Design review of a minibinder against bacterial TsaE

The target was the bacterial tRNA threonylcarbamoyladenosine biosynthesis protein TsaE.

Target sequence: MIERRLEDPAATHALGVRLGHAASAGIVIALIGDLGAGKTALVRGLAEGLGCPGPVQSPSYVLSMRHEGRIPLVHADAWRLGSSGELDDLELLEEAADGVLALEWADRFLDALPPDHLRVELSVEGQGRRARIEATGPRHRALEIAAGA

Starting binder sequence: RRLYKIRIYAGPGYDPSARLRVRVYVRDRDRDWRLVNTIYIRARDVDNLEIDRDPRDGDVYVDIEER

Structure prediction before any mutation:
Amino acid sequence: MIERRLEDPAATHALGVRLGHAASAGIVIALIGDLGAGKTALVRGLAEGLGCPGPVQSPSYVLSMRHEGRIPLVHADAWRLGSSGELDDLELLEEAADGVLALEWADRFLDALPPDHLRVELSVEGQGRRARIEATGPRHRALEIAAGA
Amino acid sequence: RRLYKIRIYAGPGYDPSARLRVRVYVRDRDRDWRLVNTIYIRARDVDNLEIDRDPRDGDVYVDIEER
């Protein structure tokens, strides 16, 4: 488990870029945190690090969005998925098999994710943010280490 | 410099809970179409989707299918 203080939105974005540079196909990132905790800034950095040049739209209206790029990014909002059955119906894990799945509000569906994933919890701390990063299995260990660099 | 925006509206007879797959393709100059996004969204929300394109980058094609 790695813990980082993020002084401003640029620091949150830079963490995302580091994760994107270290990621490979089959990576699953569970993003946990309240509104305003920096999840969107992190995902924008992640898309940049993965080589996905398209805009990152707000996830509050979409169920999921796949971005093509060097490594594709599937960005989904678990709040919009009414149940874990909808997660399966959209085949998000299959859609992201050649890339990275970033699931916002993932604390709702942790049991539906592969046991080996990366948890990234963002919280407000003063005028900045705090990130807690934990790989739950060996496939994601390198990402946890990269987040600490 | 302006980005043009594409808005999508579901007709009044569409099931508002229907799941739409929206695929966005781009073509720069004389190149082949390339897929850039695949979006799943409910019909009642599809008019909130913003597809931004720099008009200097070429053509945009949007494929919409109920899935």
């Amino acid at each position: 488990m790695i813990e980082r203080r993020l002084e401003d939105p640029a620091a949150t974005h830079a963490l995302g870029v580091r994760l994107g540079h270290a990621a490979s196909a089959g990576i699953v990132i569970a993003l946990i945190g309240d509104l305003g905790a920096g999840k969107t800034a992190l995902v924008r950095g992640l898309a940049e690090g993965l080589g996905c040049p398209g805009p990152v739209q707000s996830p509050s209206y979409v169920l999921s969005m796949r971005h093509e790029g060097r490594i594709p990014l599937v960005h989904a909002d678990a709040w919009r998925l009414g149940s874990s059955g909808e997660l399966d119906d959209l085949e998000l894990l299959e859609e992201a098999a050649d890339g990275v799945l970033a699931l916002e509000w993932a604390d709702r569906f942790l049991d539906a994710l592969p046991p080996d994933h990366l948890r990234v919890e963002l919280s407000v701390e003063g005028q900045g943010r705090r990130a807690r990063i934990e790989a739950t299995g060996p496939r994601h260990r390198a990402l946890e280490i990269a987040a600490g660099a | 410099r302006r980005l043009y925006k594409i808005r999508i509206y579901a007709g009044p007879g569409y099931d508002p809970s229907a799941r739409l797959r929206v695929r966005v393709y781009v073509r720069d100059r004389d190149r082949d179409w390339r897929l850039v996004n695949t979006i799943y969204i409910r019909a009642r929300d599809v008019d909130n989707l913003e597809i931004d394109r720099d008009p200097r980058d070429g053509d945009v094609y949007v494929d919409i299918e109920e899935r």

All structures and binding effects described here were predicted by computation, and none is an experimental finding.

Candidate 1. With D15E+D52L, the binder was predicted to grip the target far better. On binder strand 4, D52 had made no steady contact, whereas L52 lay against target P55 and Q57 and formed a backbone hydrogen bond to Q57. Binder L3 also reached P55. Leucine plausibly suited the nonpolar proline ring better than aspartate, although the loop change D15E, which added no contact, was not tested separately. This became the parent sequence.

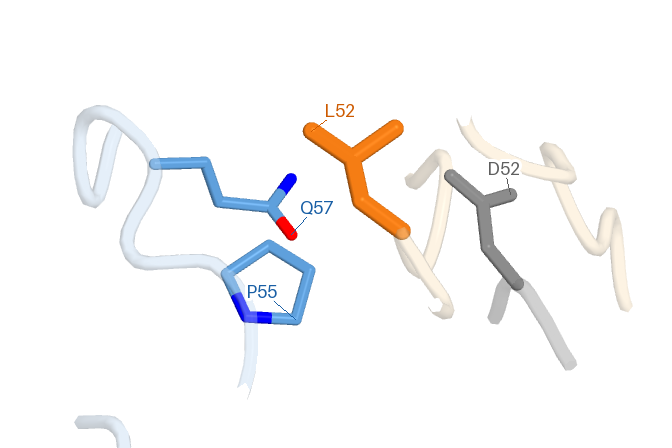
D52L beside target P55 and Q57, with the old side chain gray, the new one orange and target residues blue. Here and below, any dashes link polar atoms that lie close in one sampled model; a bond that most other predictions lack is treated as absent in the text.

Candidate 2. Y40A+L49E was a strongly affinity-reducing change in the model. On binder strand 3, A40 kept the backbone hydrogen bonds to target L63 and S64 but lost tyrosine's side-chain contact with L63. Loop residue L49 had only grazed target V62, while E49 contacted Y61 and V62 and hydrogen-bonded to the Y61 backbone. Binder D45 exchanged its salt bridge with target R80 for contact with Y61. Uncovering L63 and placing a charge beside V62 may both have been costly. The parent sequence was kept.

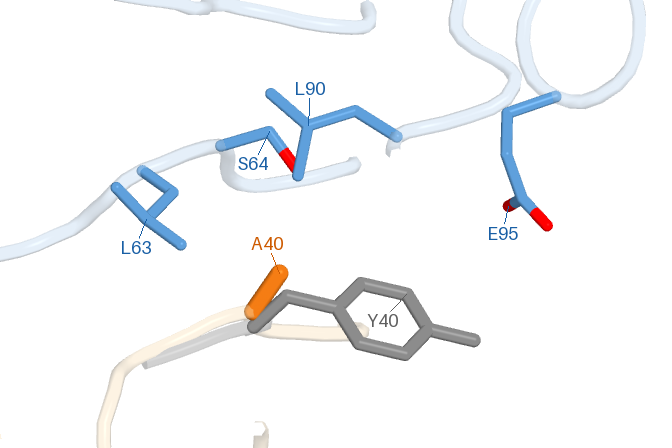
Y40A with target L63, S64, L90 and E95.

Candidate 3. As a result of L3Q+V36L, predicted affinity decreased sharply. On binder strand 1, polar Q3 lost the contact that leucine had made with target P55. On strand 3, L36 preserved the backbone hydrogen bond to target E68, and neighboring L35 gained contact with that residue. Reduced nonpolar cover for P55 was a possible cause, though the larger side chain at 36 could have contributed. Neither change was retained.

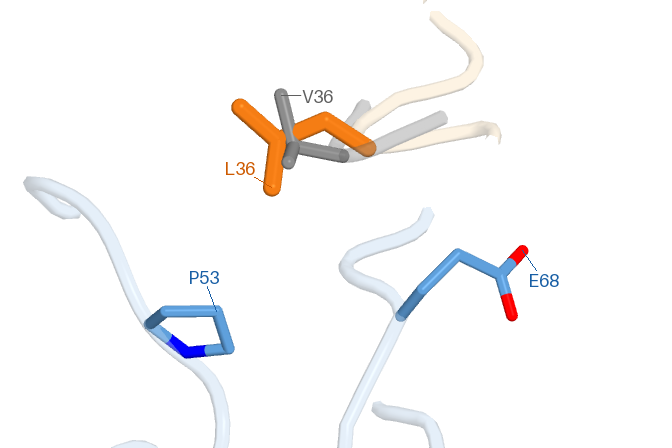
V36L with target P53 and E68.

Candidate 4. Carrying I41Y+L52F, the binder formed a predicted interaction weaker than that of the parent sequence. On binder strand 3, I41 had touched target Y61 and V62, but Y41 reached only V62. F52 kept its contact and backbone hydrogen bond with target Q57 while losing P55. Both sites seemed to fit branched aliphatic side chains better than flat rings, and the pair was dropped.

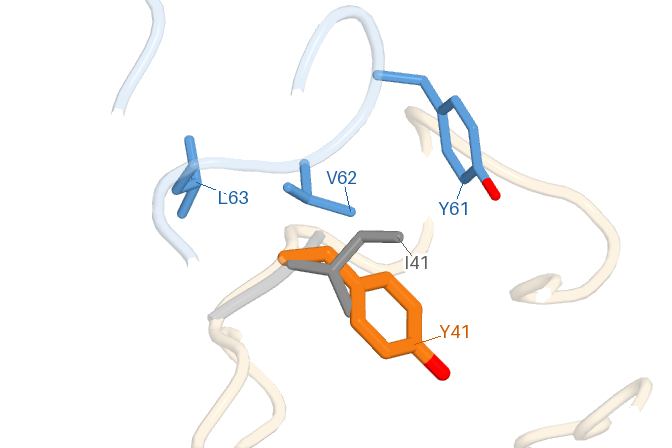
I41Y with target Y61, V62 and L63.

Candidate 5. R2D+E15A appeared to leave predicted affinity higher. Both positions lay in binder loops and had no steady target contact before or after, so the contacts did not explain the gain. Both changes entered the parent sequence.

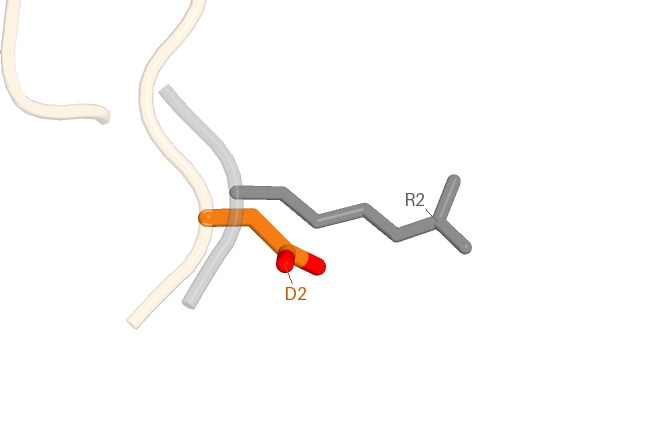
R2D, with no target residue close enough to be drawn.

Candidate 6. With T38E+D54Y, the binder was expected to grip the target far worse. T38, in binder strand 3, had paired its backbone with target R66, whereas E38 made no steady contact. On strand 4, D54 had brushed target P55, but in a shifted pose Y54 hydrogen-bonded to target E86 and the R80 backbone. Binder D45 lost its salt bridge to R80. The new bonds apparently could not compensate for disturbed strand pairing, and the parent sequence stood.

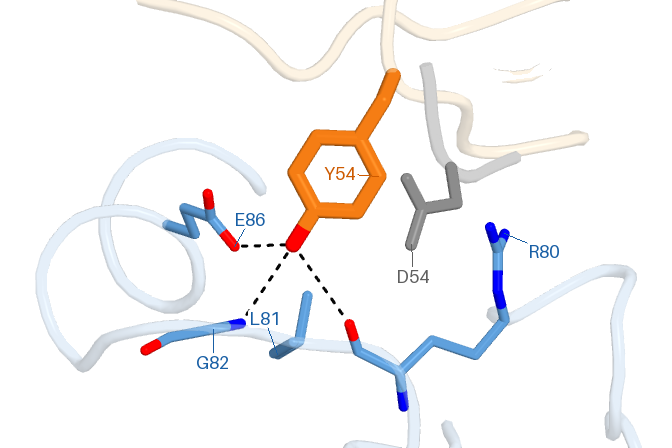
D54Y near target R80, L81, G82 and E86, with the old binder laid onto the new pose.

Candidate 7. The N37L+P55R variant was predicted to be affinity-enhancing. On binder strand 3, N37 had hydrogen-bonded to target H67 and the R66 backbone, and L37 instead rested against H67. Binder loop position 55 made no steady contact as either proline or arginine, but binder R1 gained a hydrogen bond to the target P53 backbone. Exposed hydrogen bonds compete with water, so covering the histidine ring may have been worth more, though neither change was isolated. Both joined the parent sequence.

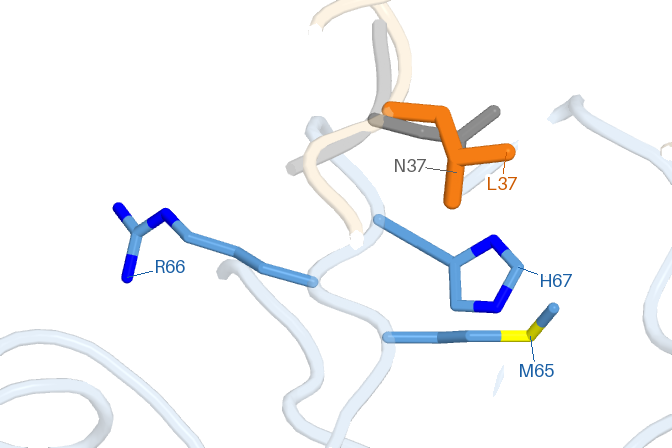
N37L with target M65, R66 and H67.

Candidate 8. Following L49F+E50Q, computed affinity roughly held. In this binder loop, L49 had lightly touched target V62 and M65, while F49 settled against Q57 and V62. Q50 kept the hydrogen bond to target Q57, consistent with a bond made through the binder backbone that needed no side-chain charge. With no clear gain, the pair was not adopted.

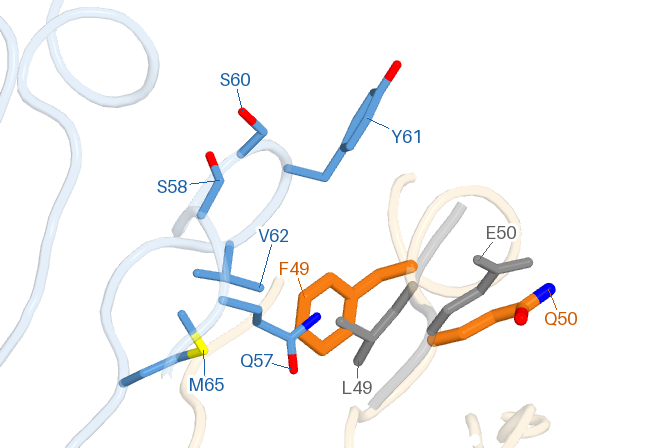
L49F+E50Q with target Q57, Y61, V62 and M65.

Candidate 9. Carrying N48M+D54V, the binder formed a much weaker modelled interaction than the parent sequence did. M48, in the binder helix, touched target Y61 as asparagine had, while V54 lost a slight contact with target P55. Binder L52 lost P55 and its backbone bond to Q57, and R1 lost its bond to target P53. Loosening along that target loop probably outweighed new contacts from binder Y40 to L90 and D45 to Y61. The changes were discarded.

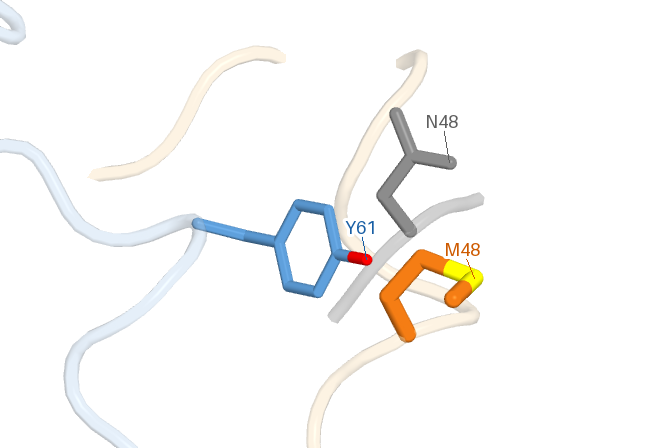
N48M with target Y61.

Candidate 10. V36Y+L49Y seemed to leave predicted affinity far lower. Y36 lost valine's backbone hydrogen bond to target E68 and only skimmed G54, P55 and E68. Y49 made fuller contact with target V62 and M65 than leucine had, and hydrogen-bonded to Q57. Binder L35, D45 and D54 also gained contacts, but R1 lost its bond to target P53. Since phenylalanine at 49 had been tolerated, frayed pairing at 36 was a plausible cause, though the added hydroxyl at 49 could not be excluded. The parent sequence remained.

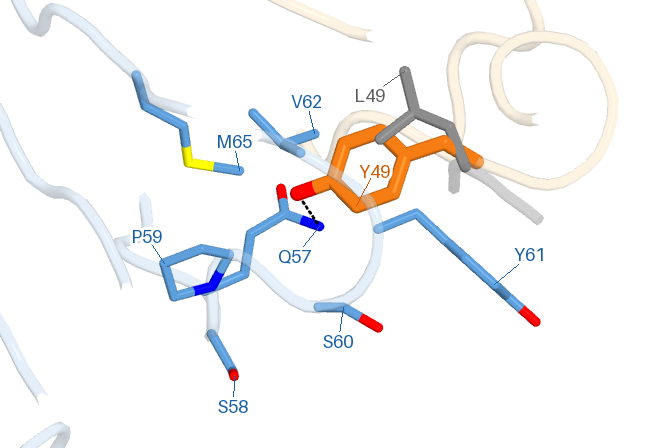
L49Y with target Q57, Y61, V62 and M65.

Candidate 11. With R19P+N48S, the binder was predicted to grip far worse. R19, on binder strand 2, had lain across target L63 and L90, and N48 against target Y61. The variant could not be placed reliably, so its contacts were unknown. Proline lacks both arginine's long hydrocarbon stem and a backbone NH, and may have damaged the binder's sheet, while serine offered Y61 less surface. Neither was kept.

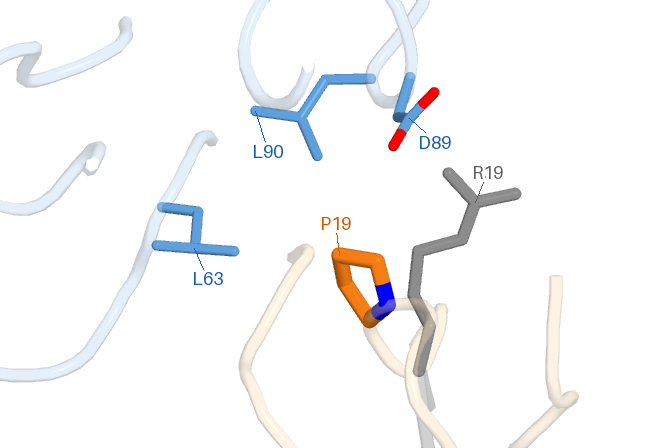
R19P with target L63, D89 and L90.

Candidate 12. N48D+E50Y was computed to be strongly affinity-reducing. Binder N48 had touched target Y61 and E50 had made a backbone bond to Q57, but neither replacement held a steady contact. Binder R1 also lost its bond to target P53. A new charge at the helix position or a bulky ring in the loop may have displaced this segment. The parent sequence was unchanged.

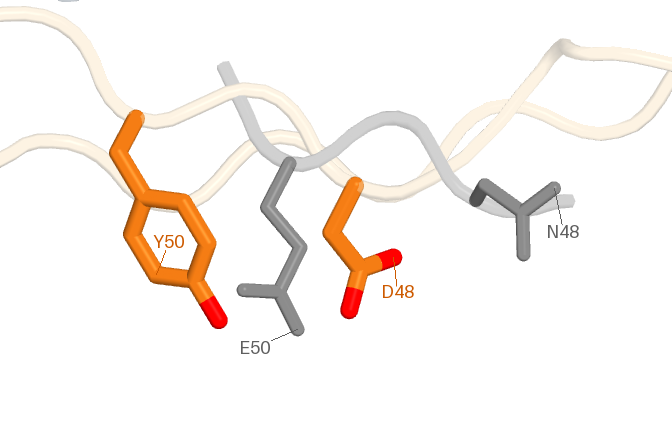
N48D+E50Y, with the old binder laid onto the new pose and no target residue near enough to be drawn.

Candidate 13. After Y40V+R42Q, predicted affinity stayed about level. V40 preserved the backbone bonds to target L63 and S64 and, unlike alanine earlier, still contacted the L63 side chain. Further along binder strand 3, Q42 only grazed L63, which arginine had leaned on. Binder R67 newly touched target L90 and hydrogen-bonded to the D89 and L90 backbones, perhaps offsetting that loss. The pair was not carried forward.

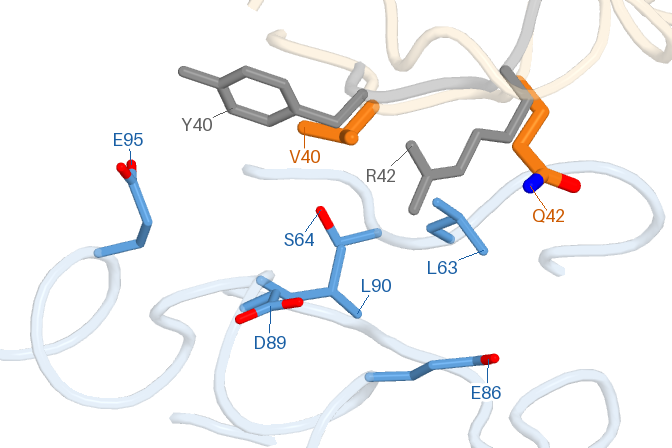
Y40V+R42Q with target L63, S64, E86 and L90.

Candidate 14. Carrying T38V+R42D, the binder was expected to interact far more weakly than the parent sequence. T38 had paired with the target R66 backbone and R42 had contacted L63, but no dependable binding position emerged for the variant. Aspartate is a poor strand former and would have brought negative charge near target E86, which might explain why it fared worse than glutamine. The lost threonine hydroxyl may also have mattered. Both changes were rejected.

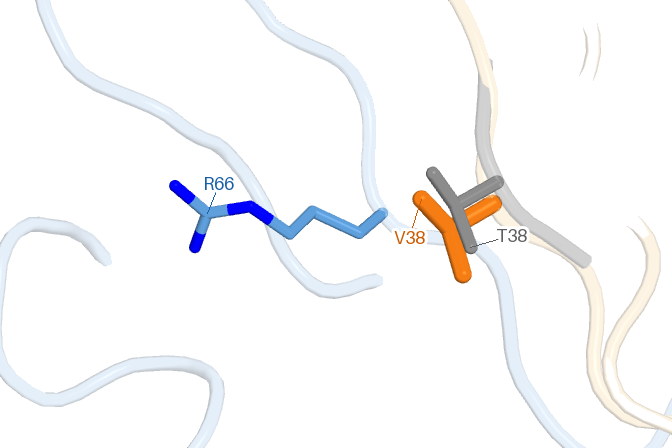
T38V with target R66.

Candidate 15. L37V+D45S appeared to leave modelled affinity much lower. L37 had covered target H67, and D45, in the binder helix, had formed a salt bridge with target R80. The variant's placement was too uncertain to assign contacts. Valine may have been too short to cover H67, though the effect of serine could not be separated out. The parent sequence was retained.

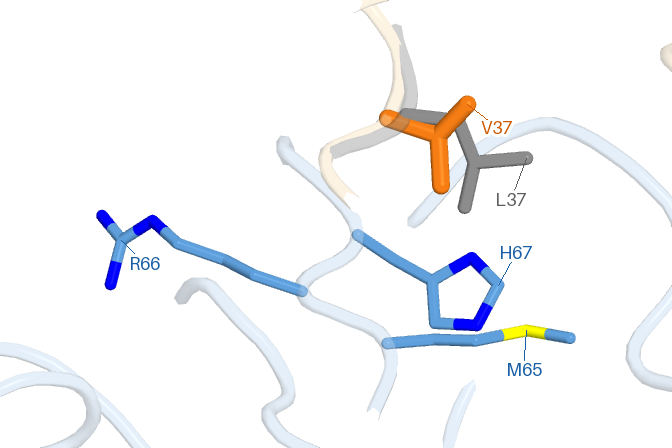
L37V with target M65, R66 and H67.

Candidate 16. With L37A+L52P, the predicted grip was far worse. The two binder leucines had contacted target H67 and the P55 to Q57 stretch, respectively, and the variant gave no trustworthy complex. Alanine offered little surface for H67, and proline, unable to donate a backbone hydrogen bond, probably disrupted strand 4. Neither change was adopted.

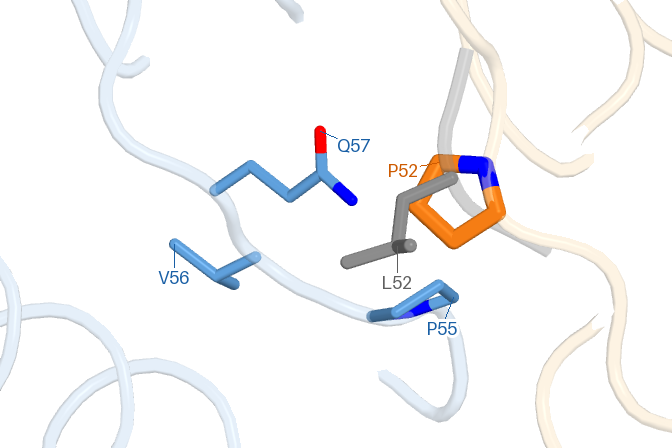
L52P with target P55, V56 and Q57.

Candidate 17. I39L+D45N was approximately affinity-neutral in the prediction. On binder strand 3, L39 contacted target V62 and M65 just as isoleucine had. N45 gave up the salt bridge to target R80 and touched Y61 instead. The bridge therefore seemed dispensable here, making its loss alone an unlikely explanation for candidates 2, 6 and 15. The parent sequence stayed in place.

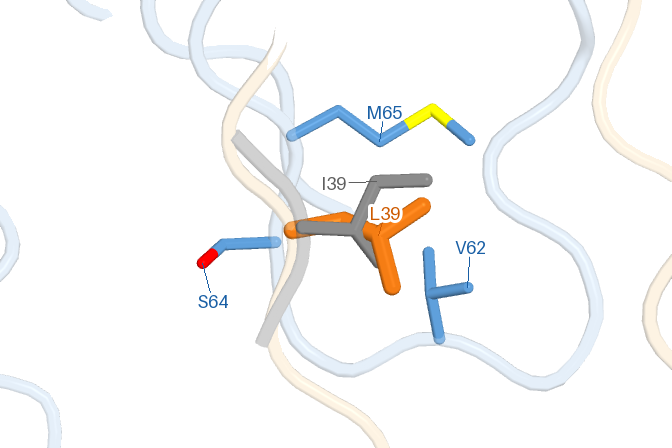
I39L with target V62, S64 and M65.

Candidate 18. As a result of Y40F+R53Y, computed affinity fell steeply. F40 kept the backbone bonds to target L63 and S64 and the contact with L63, and also reached L90. On binder strand 4, Y53 lost arginine's light contact with target G54 and P55. Binder R42 gained a hydrogen bond to the target R80 backbone, while R1 lost its bond to P53. Valine at 40 had been tolerated without a hydroxyl, which pointed tentatively to R53Y, but the contacts did not clearly explain so large a drop. The pair was set aside.

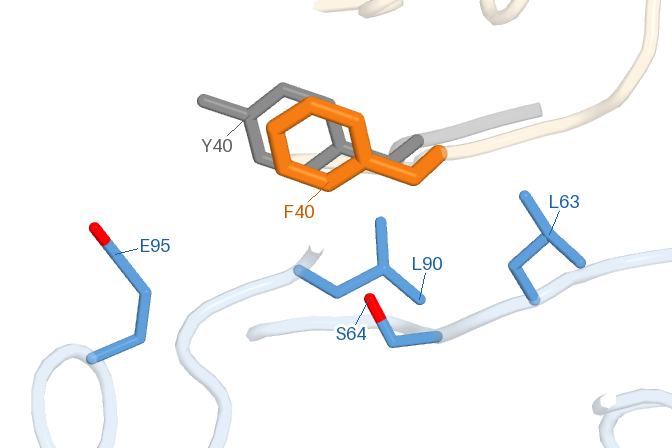
Y40F with target L63, S64, L90 and E95.

The best design was candidate 7, which differed from the start by R2D+D15A+N37L+D52L+P55R. It was predicted to bind far better than the starting sequence, with a confidently modelled interface.

Final binder sequence: RDLYKIRIYAGPGYAPSARLRVRVYVRDRDRDWRLVLTIYIRARDVDNLEILRDRRDGDVYVDIEER

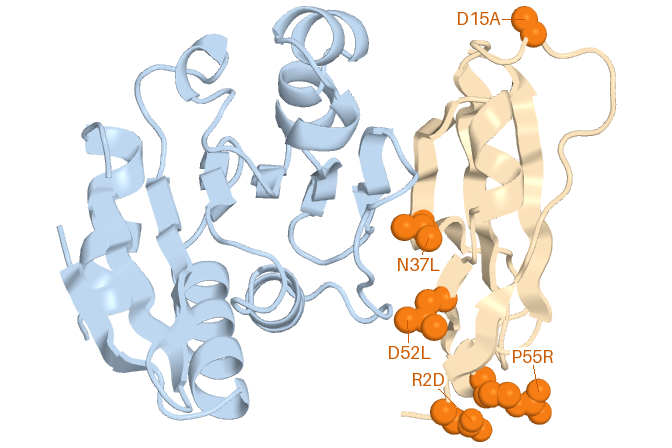
The whole final complex, with the target pale blue, the binder pale orange and side chains that differ from the start shown as orange spheres.

The predictions favored a binder that paired an edge strand with the target, joining the backbones of V36, T38 and Y40 to target E68, R66, and L63 and S64, respectively. Around that pairing they favored nonpolar cover, with leucine at binder 37 for H67, isoleucine or leucine at 39 for V62 and M65, and isoleucine at 41 for Y61 and V62. Target L63 was covered by binder R19, R42 and tyrosine or valine at 40, with R19 also reaching L90.

They also favored a hold on the target loop from P53 to Q57, through binder L3 and L52 against P55, backbone bonds from 50 and 52 to Q57, and a bond from R1 to P53. Every candidate that replaced binder N48, which lay against target Y61, scored far worse, whereas the salt bridge from D45 to R80 appeared optional.

Because changes came in pairs, the cautions remain inferences. The predictions weighed against proline in the binder's strands, short side chains at 37, alanine at 40, aspartate at 42, replacing V36 or T38, and aromatic rings at 41 or 52 to 54. New contacts repeatedly failed to help when the strand pairing or the hold on the target loop was weakened.